The target is a DNA-binding protein from Hyphomicrobiales, possibly a single domain of it.

Target sequence: MKIQAEPPIDLVWGAAEIGKEINRKPRQTFHMLESGLLPARKVGNQWVAERGKLRAFFLGDGEQAA

Starting nanobody, numbered sequentially along the chain: QVQLQESGGGSVQAGGSLRLSCVASGSTSRIELTDWYRQAPGKQRELVAGILKDGDINYGDFVKGRFTISRDNAKNTVYLQMDSLKPEDTAVYYCAAIVRLGPGVNKVYWGHGTQVTVSS

Structure prediction before any mutation:
Amino acid sequence: MKIQAEPPIDLVWGAAEIGKEINRKPRQTFHMLESGLLPARKVGNQWVAERGKLRAFFLGDGEQAA
Amino acid sequence: QVQLQESGGGSVQAGGSLRLSCVASGSTSRIELTDWYRQAPGKQRELVAGILKDGDINYGDFVKGRFTISRDNAKNTVYLQMDSLKPEDTAVYYCAAIVRLGPGVNKVYWGHGTQVTVSS
């Protein structure tokens, strides 16, 4: 059953902005990104993540069916 | 697999102190980050503090030096020392860990939470 909801295609650009989404200062956020710990991609020299995926990953609702 | 068990919560008067413990078991060598979060009634869960495997520490802005995160690797335990407690610190406190399961695969495991109540 499809749910009629407008999915936000909502990207967060840069380590500092990603950190704001997960309540972390830029330095620790950058360290986590470089260590591959967050659902994010590097595009050129800049990190990018989808806001909903960041939230799902951290709030326990990110346990996705395998 | 990682299991997390919080303890140390309870009731305390304003100005008091509590020490929370988060004991990890299972694949603990794969833990990359351990966090404390809190959630008060009617509010969103917020980061209190986090400690990376390499020892790098982050605190939420509201902490303002009142709380200290630390780790004892021999006991697989992460602590949150909470001093100068205020009624607004009343919340359920959760331990969470990011665990590396494989190349590019990570998962957050959560404990069940421990209640902290600060009365005025």
């Amino acid at each position: 059953m499809k749910i009629q909801a407008e999915p936000p295609i909502d990207l967060v650009w840069g380590a500092a902005e990603i950190g704001k989404e997960i309540n972390r200062k830029p330095r620790q956020t950058f360290h986590m990104l470089e260590s591959g710990l967050l659902p994010a991609r590097k595009v050129g020299n800049q990190w990018v993540a989808e806001r909903g995926k960041l939230r799902a990953f951290f709030l326990g609702d990110g346990e996705q069916a395998a | 697999q990682v299991q997390l068990q919080e303890s140390g919560g309870g009731s305390v008067q304003a100005g008091g102190s509590l020490r929370l413990s988060c004991v990890a078991s299972g694949s603990t060598s794969r833990i990359e980050l351990t966090d404390w979060y809190r959630q008060a009634p009617g509010k969103q869960r917020e980061l209190v503090a986090g400690i990376l495997k390499d020892g790098d520490i982050n605190y939420g802005d509201f902490v303002k030096g009142r709380f200290t995160i630390s780790r004892d690797n021999a006991k697989n335990t992460v602590y949150l020392q909470m001093d100068s407690l205020k009624p607004e610190d009343t919340a359920v406190y959760y331990c969470a860990a990011i665990v590396r399961l494989g190349p590019g695969v990570n998962k957050v495991y959560w404990g069940h939470g421990t209640q902290v109540t600060v009365s005025s």

The structures and binding effects described here, however plausible, were computed and not measured.

The first variant combined I57M in CDR2 with V108T in CDR3. I57 had only grazed the target's Q28, while V108 had packed against the target's F57. Predicted binding went down. M57 made a backbone hydrogen bond to the target's K25, but T108 hardly reached F57. A polar hydroxyl may have suited that aromatic surface poorly, though the two changes could not be judged separately.

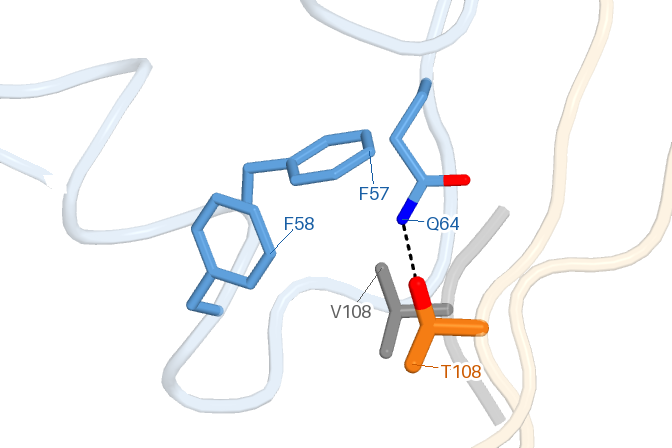
V108T beside the target's F57, F58 and Q64, with the old side chain gray, the new one orange and target residues blue. These views use one predicted model apiece and draw its polar contacts as dashes; some don't hold up in repeat predictions, and the text doesn't count them.

D56N removed a charge from a CDR2 residue whose backbone hydrogen-bonded to the target's Q28. On this prediction, it made binding essentially no different. N56 kept that bond and added another to Q28, while the binder's K107 stopped packing on the target's E63. An extra hydrogen bond often gains little, since it replaces bonds to water. The starting design remained the parent.

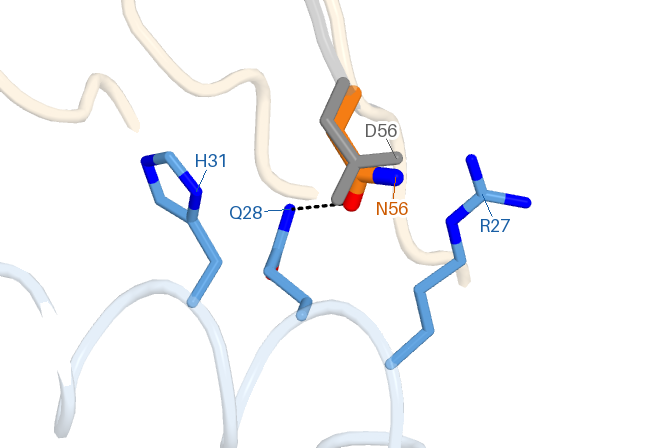
D56N with the target's R27, Q28 and H31.

G50T added a side chain in CDR2, where glycine had scarcely met the target's Q28. The computed verdict was improved binding. T50 hydrogen-bonded to the target's R24 and packed on Q28, although the binder's D56 and N58 lost hydrogen bonds to Q28 and K25, respectively. Threonine probably filled unused space while offering arginine a polar partner. This variant became the parent.

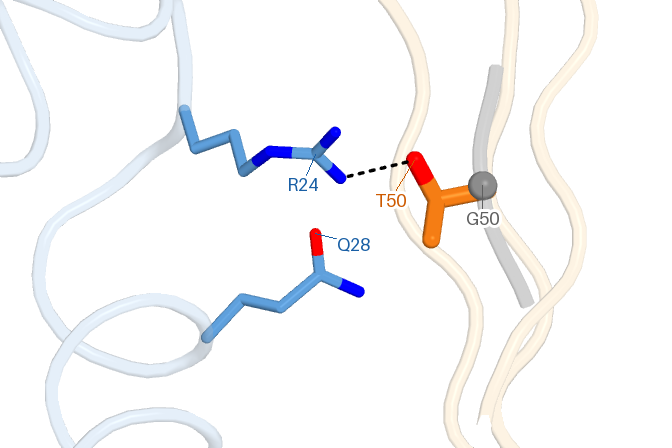
G50T with the target's R24 and Q28.

I98V shortened a CDR3 side chain that lay against the target's helical F57 and F58. Predicted binding fell sharply. V98 still touched both rings, but the binder's framework residue W110 lost a hydrogen bond to the backbone of F58. These contacts did not readily explain so large a drop.

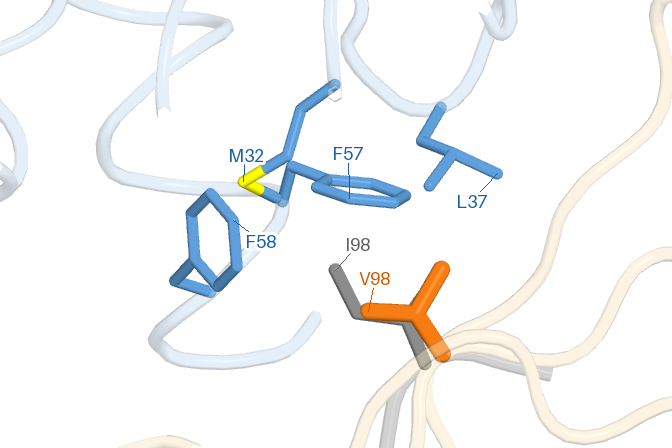
I98V among the target's M32, L37, F57 and F58.

L52V altered a CDR2 leucine that rested on Q28 and H31 in a target helix. The prediction was for weaker binding. V52 kept only a faint contact with H31. Valine is shorter and branches closer to the backbone, so it probably could not span the two residues as leucine had.

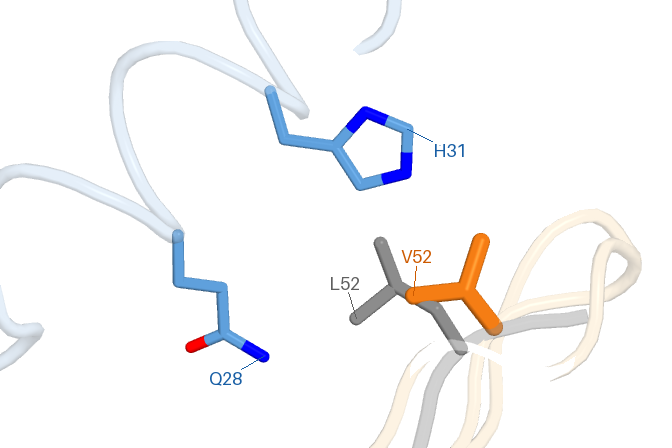
L52V with the target's Q28 and H31.

N58I put a hydrophobic side chain in CDR2, where asparagine had packed on the target's K25 and Q28. Modelled binding worsened greatly. The variant could not be placed on the target with confidence, so there were no new contacts to interpret. A branched, nonpolar residue may have been a poor match for these polar neighbours.

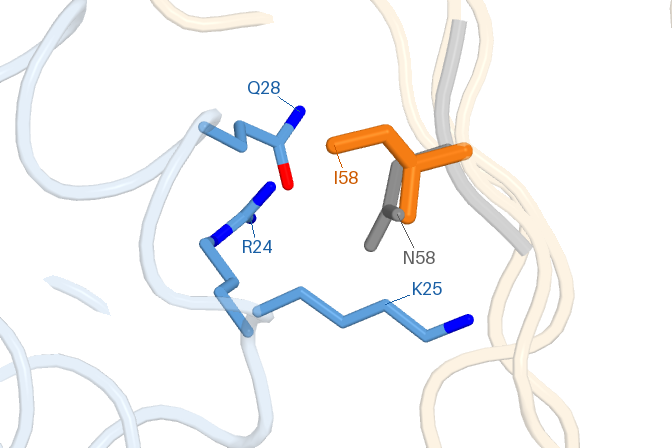
N58I near the target's R24, K25 and Q28.

L33G removed the CDR1 side chain that packed against the target's M32. Predicted binding went down steeply. G33 made no lasting contact, and the binder's L52, I98 and V108 lost packing on the target's H31, F57 and F58, respectively. The leucine probably supported the surrounding interface as well as covering methionine, and glycine may also have loosened the loop.

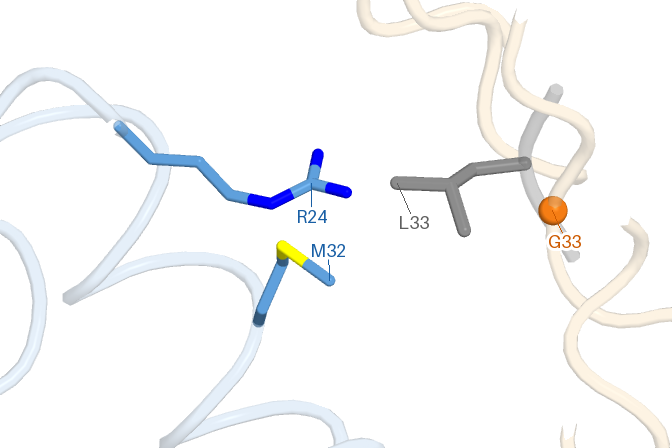
L33G with the target's R24 and M32.

I98P placed proline at the CDR3 position that contacted the target's F57 and F58. On this prediction, binding was about the same. P98 only brushed the target's M32, L37 and F57, and the binder's D54 and W110 lost hydrogen bonds. However, the binder's R100 gained packing on the target's G36, and its N106 packed on L38 and bonded to that residue's backbone. Proline may have reshaped CDR3 enough to offset the losses, as valine had not. The parent kept I98.

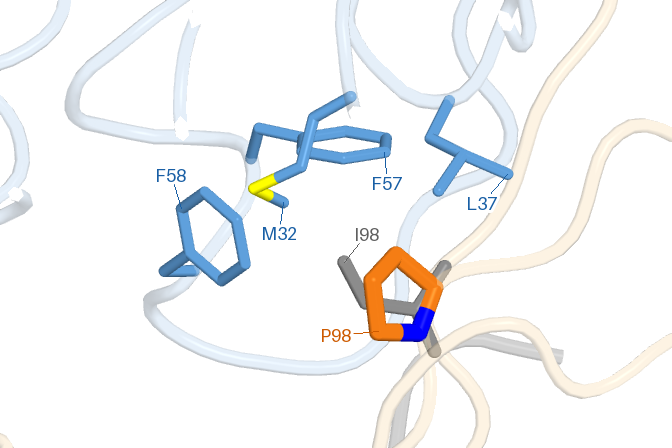
I98P among the target's M32, L37, F57 and F58.

V108F introduced an aromatic ring in CDR3, where the parent's valine touched the target's F57 and F58. The verdict on predicted binding was an improvement. F108 kept both contacts and reached the target's G60. The binder's Y59 and W110 gained hydrogen bonds to the target's K25 and L59, respectively, while its I98 traded F58 for L37 and its L52 left Q28. A broad ring probably covered the two phenylalanines more fully. The change was carried forward.

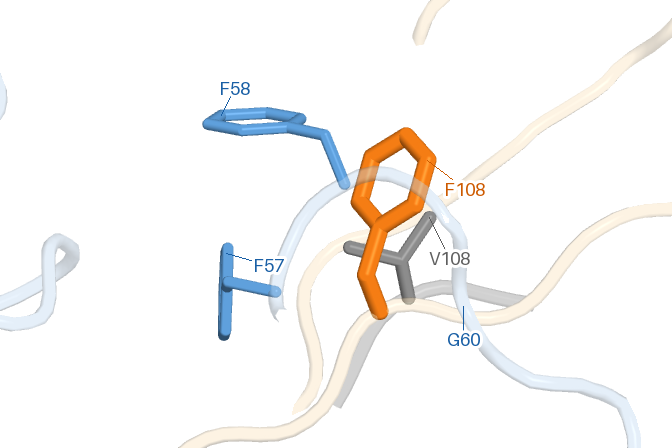
V108F with the target's F57, F58 and G60.

F108L exchanged that ring, which lay on the target's F57, F58 and G60, for an aliphatic side chain. Computed binding dropped a long way. L108 still touched both phenylalanines but missed G60. The binder's L52 regained Q28, but its W110 lost hydrogen bonds to the backbone of the target's F58 and L59. Hydrophobicity alone seemed insufficient here, and the ring's size or flatness may have helped seat W110.

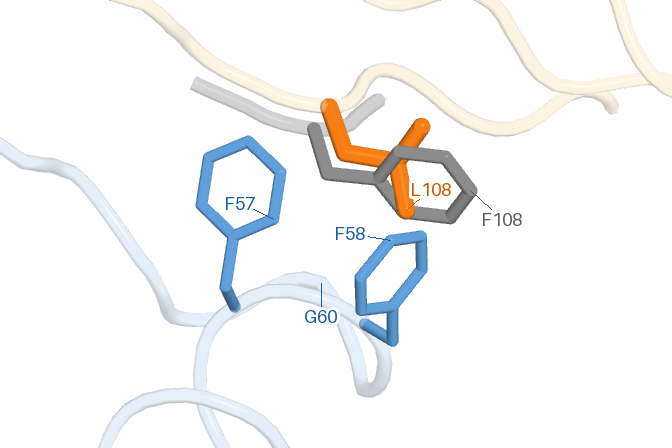
F108L with the target's F57, F58 and G60.

Another variant paired T50V with F108L. T50 had bonded to the target's R24 and packed on Q28, while F108 had covered F57, F58 and G60. Together, the changes were predicted to make binding much weaker. No reliable arrangement of the complex emerged. Valine lacks threonine's hydroxyl for bonding to R24, but F108L had been very costly alone, so the effect of T50V remained unknown.

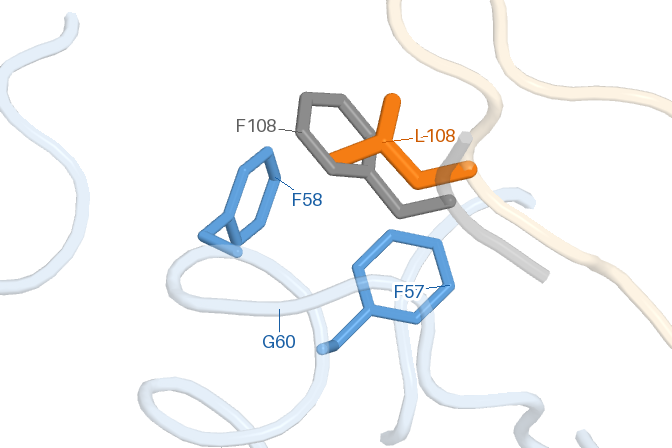
The F108L change of this pair, with the target's F57, F58 and G60.

G102A added a methyl group to a CDR3 residue with no persistent target contact. Modelled binding held roughly steady. A102 also stayed clear of the target, which probably explained the tolerance. The parent was unchanged.

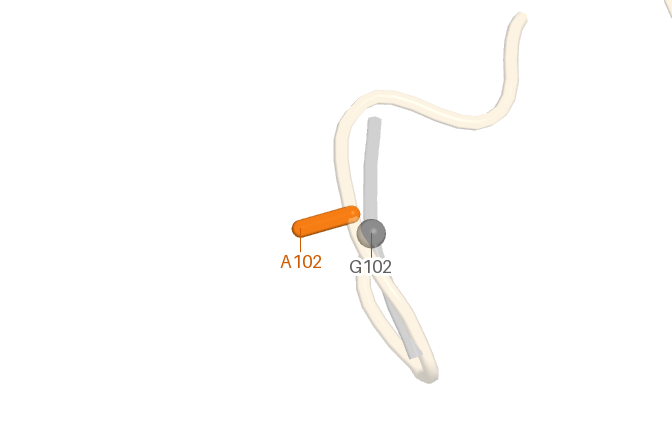
G102A, with no target residue close enough to be drawn.

E32D and D35L were made together in CDR1. E32 had packed on the target's L37, and D35 had formed a salt bridge with the target's R24. Predicted binding went far down. The variant's position on the target was uncertain. Leucine cannot pair with arginine's charge, and the shorter aspartate might have missed L37, but the pair did not reveal which mattered.

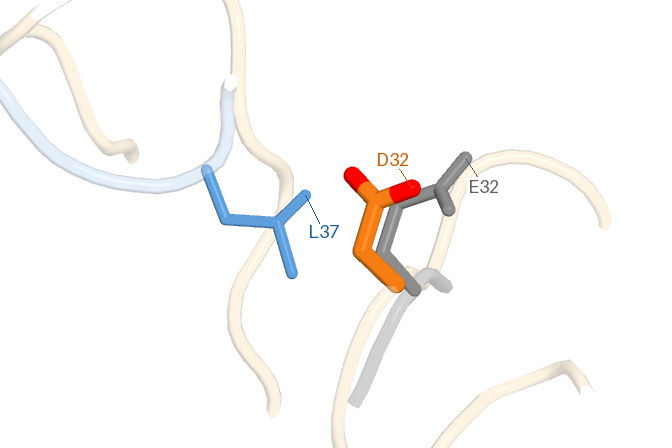
E32D beside the target's L37, with the variant laid onto the parent's pose.

D35N replaced the binder's salt-bridge partner for the target's R24 with a neutral residue of similar shape. On this prediction, binding became far weaker. Again, no dependable pose was found. Asparagine can still form hydrogen bonds, so the negative charge itself was probably important, which would also fit the variant containing D35L.

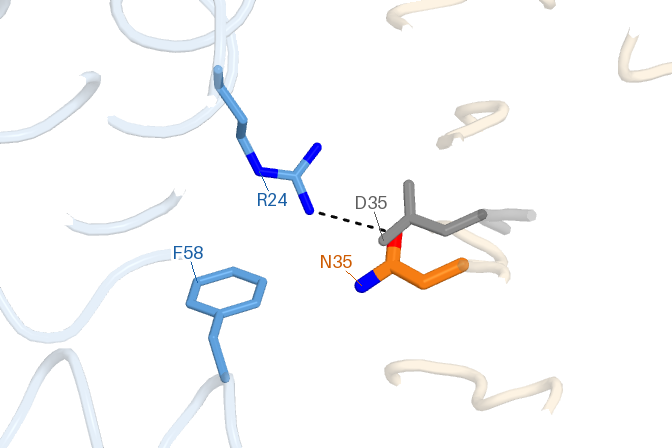
D35N with the target's R24 and F58.

T50K and I98Y enlarged two binder side chains at once. T50 had contacted the target's R24 and Q28, and I98 had packed on its L37 and F57. The computed verdict was much worse binding. The complex had no trustworthy placement. Lysine could have repelled R24, and tyrosine could have crowded the hydrophobic patch, but neither was tested alone.

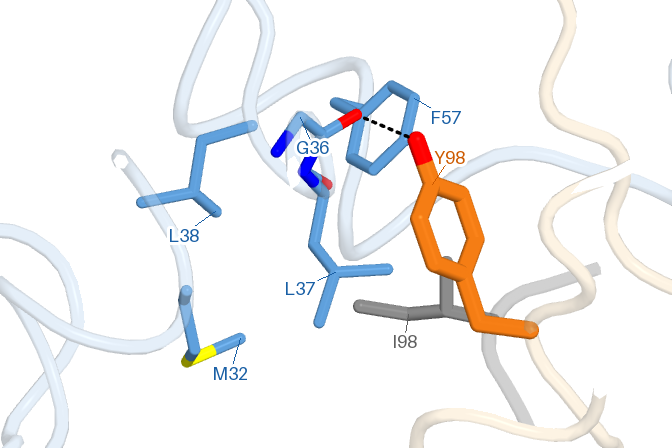
I98Y among the target's M32, G36, L37, L38 and F57.

E32R reversed a charge in CDR1, and F108Y accompanied it in CDR3. E32 had packed on the target's L37, and F108 on its F57, F58 and G60. Predicted binding went up. R32 still packed on L37, while Y108 kept both phenylalanines but no longer touched G60. The contacts did not explain the gain, and neither change could be credited alone. Both were kept.

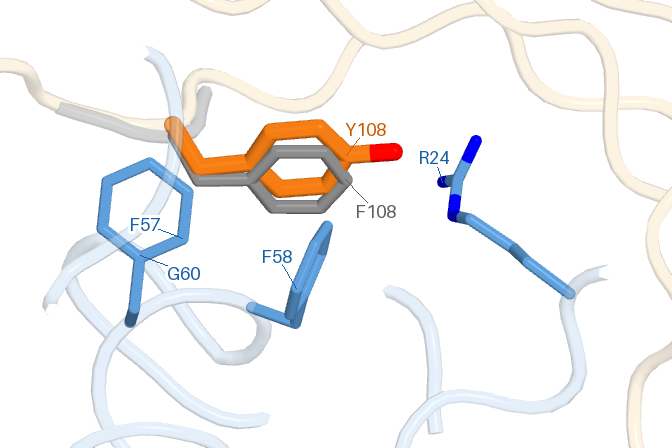
F108Y with the target's R24, F57, F58 and G60.

That variant was the best overall. It differed from the start by E32R, G50T and V108Y, and had a confidently modelled interface and far better predicted binding.

Final sequence: QVQLQESGGGSVQAGGSLRLSCVASGSTSRIRLTDWYRQAPGKQRELVATILKDGDINYGDFVKGRFTISRDNAKNTVYLQMDSLKPEDTAVYYCAAIVRLGPGVNKYYWGHGTQVTVSS

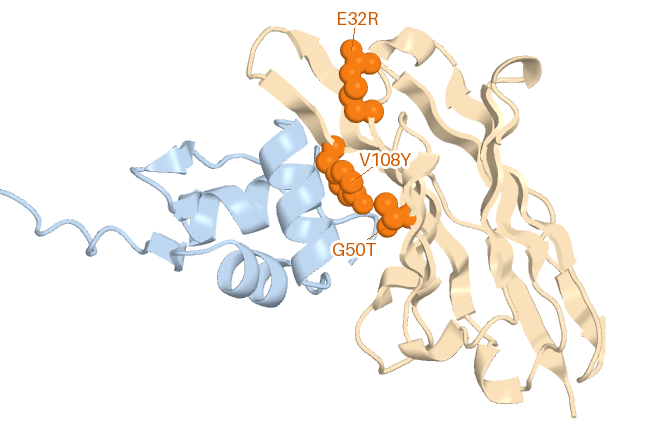
The final complex, with the target pale blue, the binder pale orange and the side chains that differ from the start shown as orange spheres.

The predictions favored a binder that served two kinds of surface on this target. Around the target's R24, K25 and Q28, they favored polar partners: a negative charge at binder position 35, a small hydrogen-bonding threonine at 50, and asparagine over isoleucine at 58. The binder's framework residues Y37 and D61 also bonded to R24 and K25, respectively, though neither was varied.

Against the target's M32, L37, F57 and F58, the predictions favored closely fitted hydrophobic side chains: leucine at binder position 33 and an aromatic ring at 108, with W110 bonding to the target's backbone nearby. Position 98 accepted isoleucine or proline but not valine. Leucine at 52 reached the target's H31, and the long side chains of both glutamate and arginine at 32 packed on L37. Positions 56 and 102 tolerated small substitutions without a clear benefit.

The changes to avoid, on these predictions, were neutralizing the binder's D35, putting isoleucine at 58, shrinking L33 or L52, trimming I98 to valine, and giving up the ring at 108.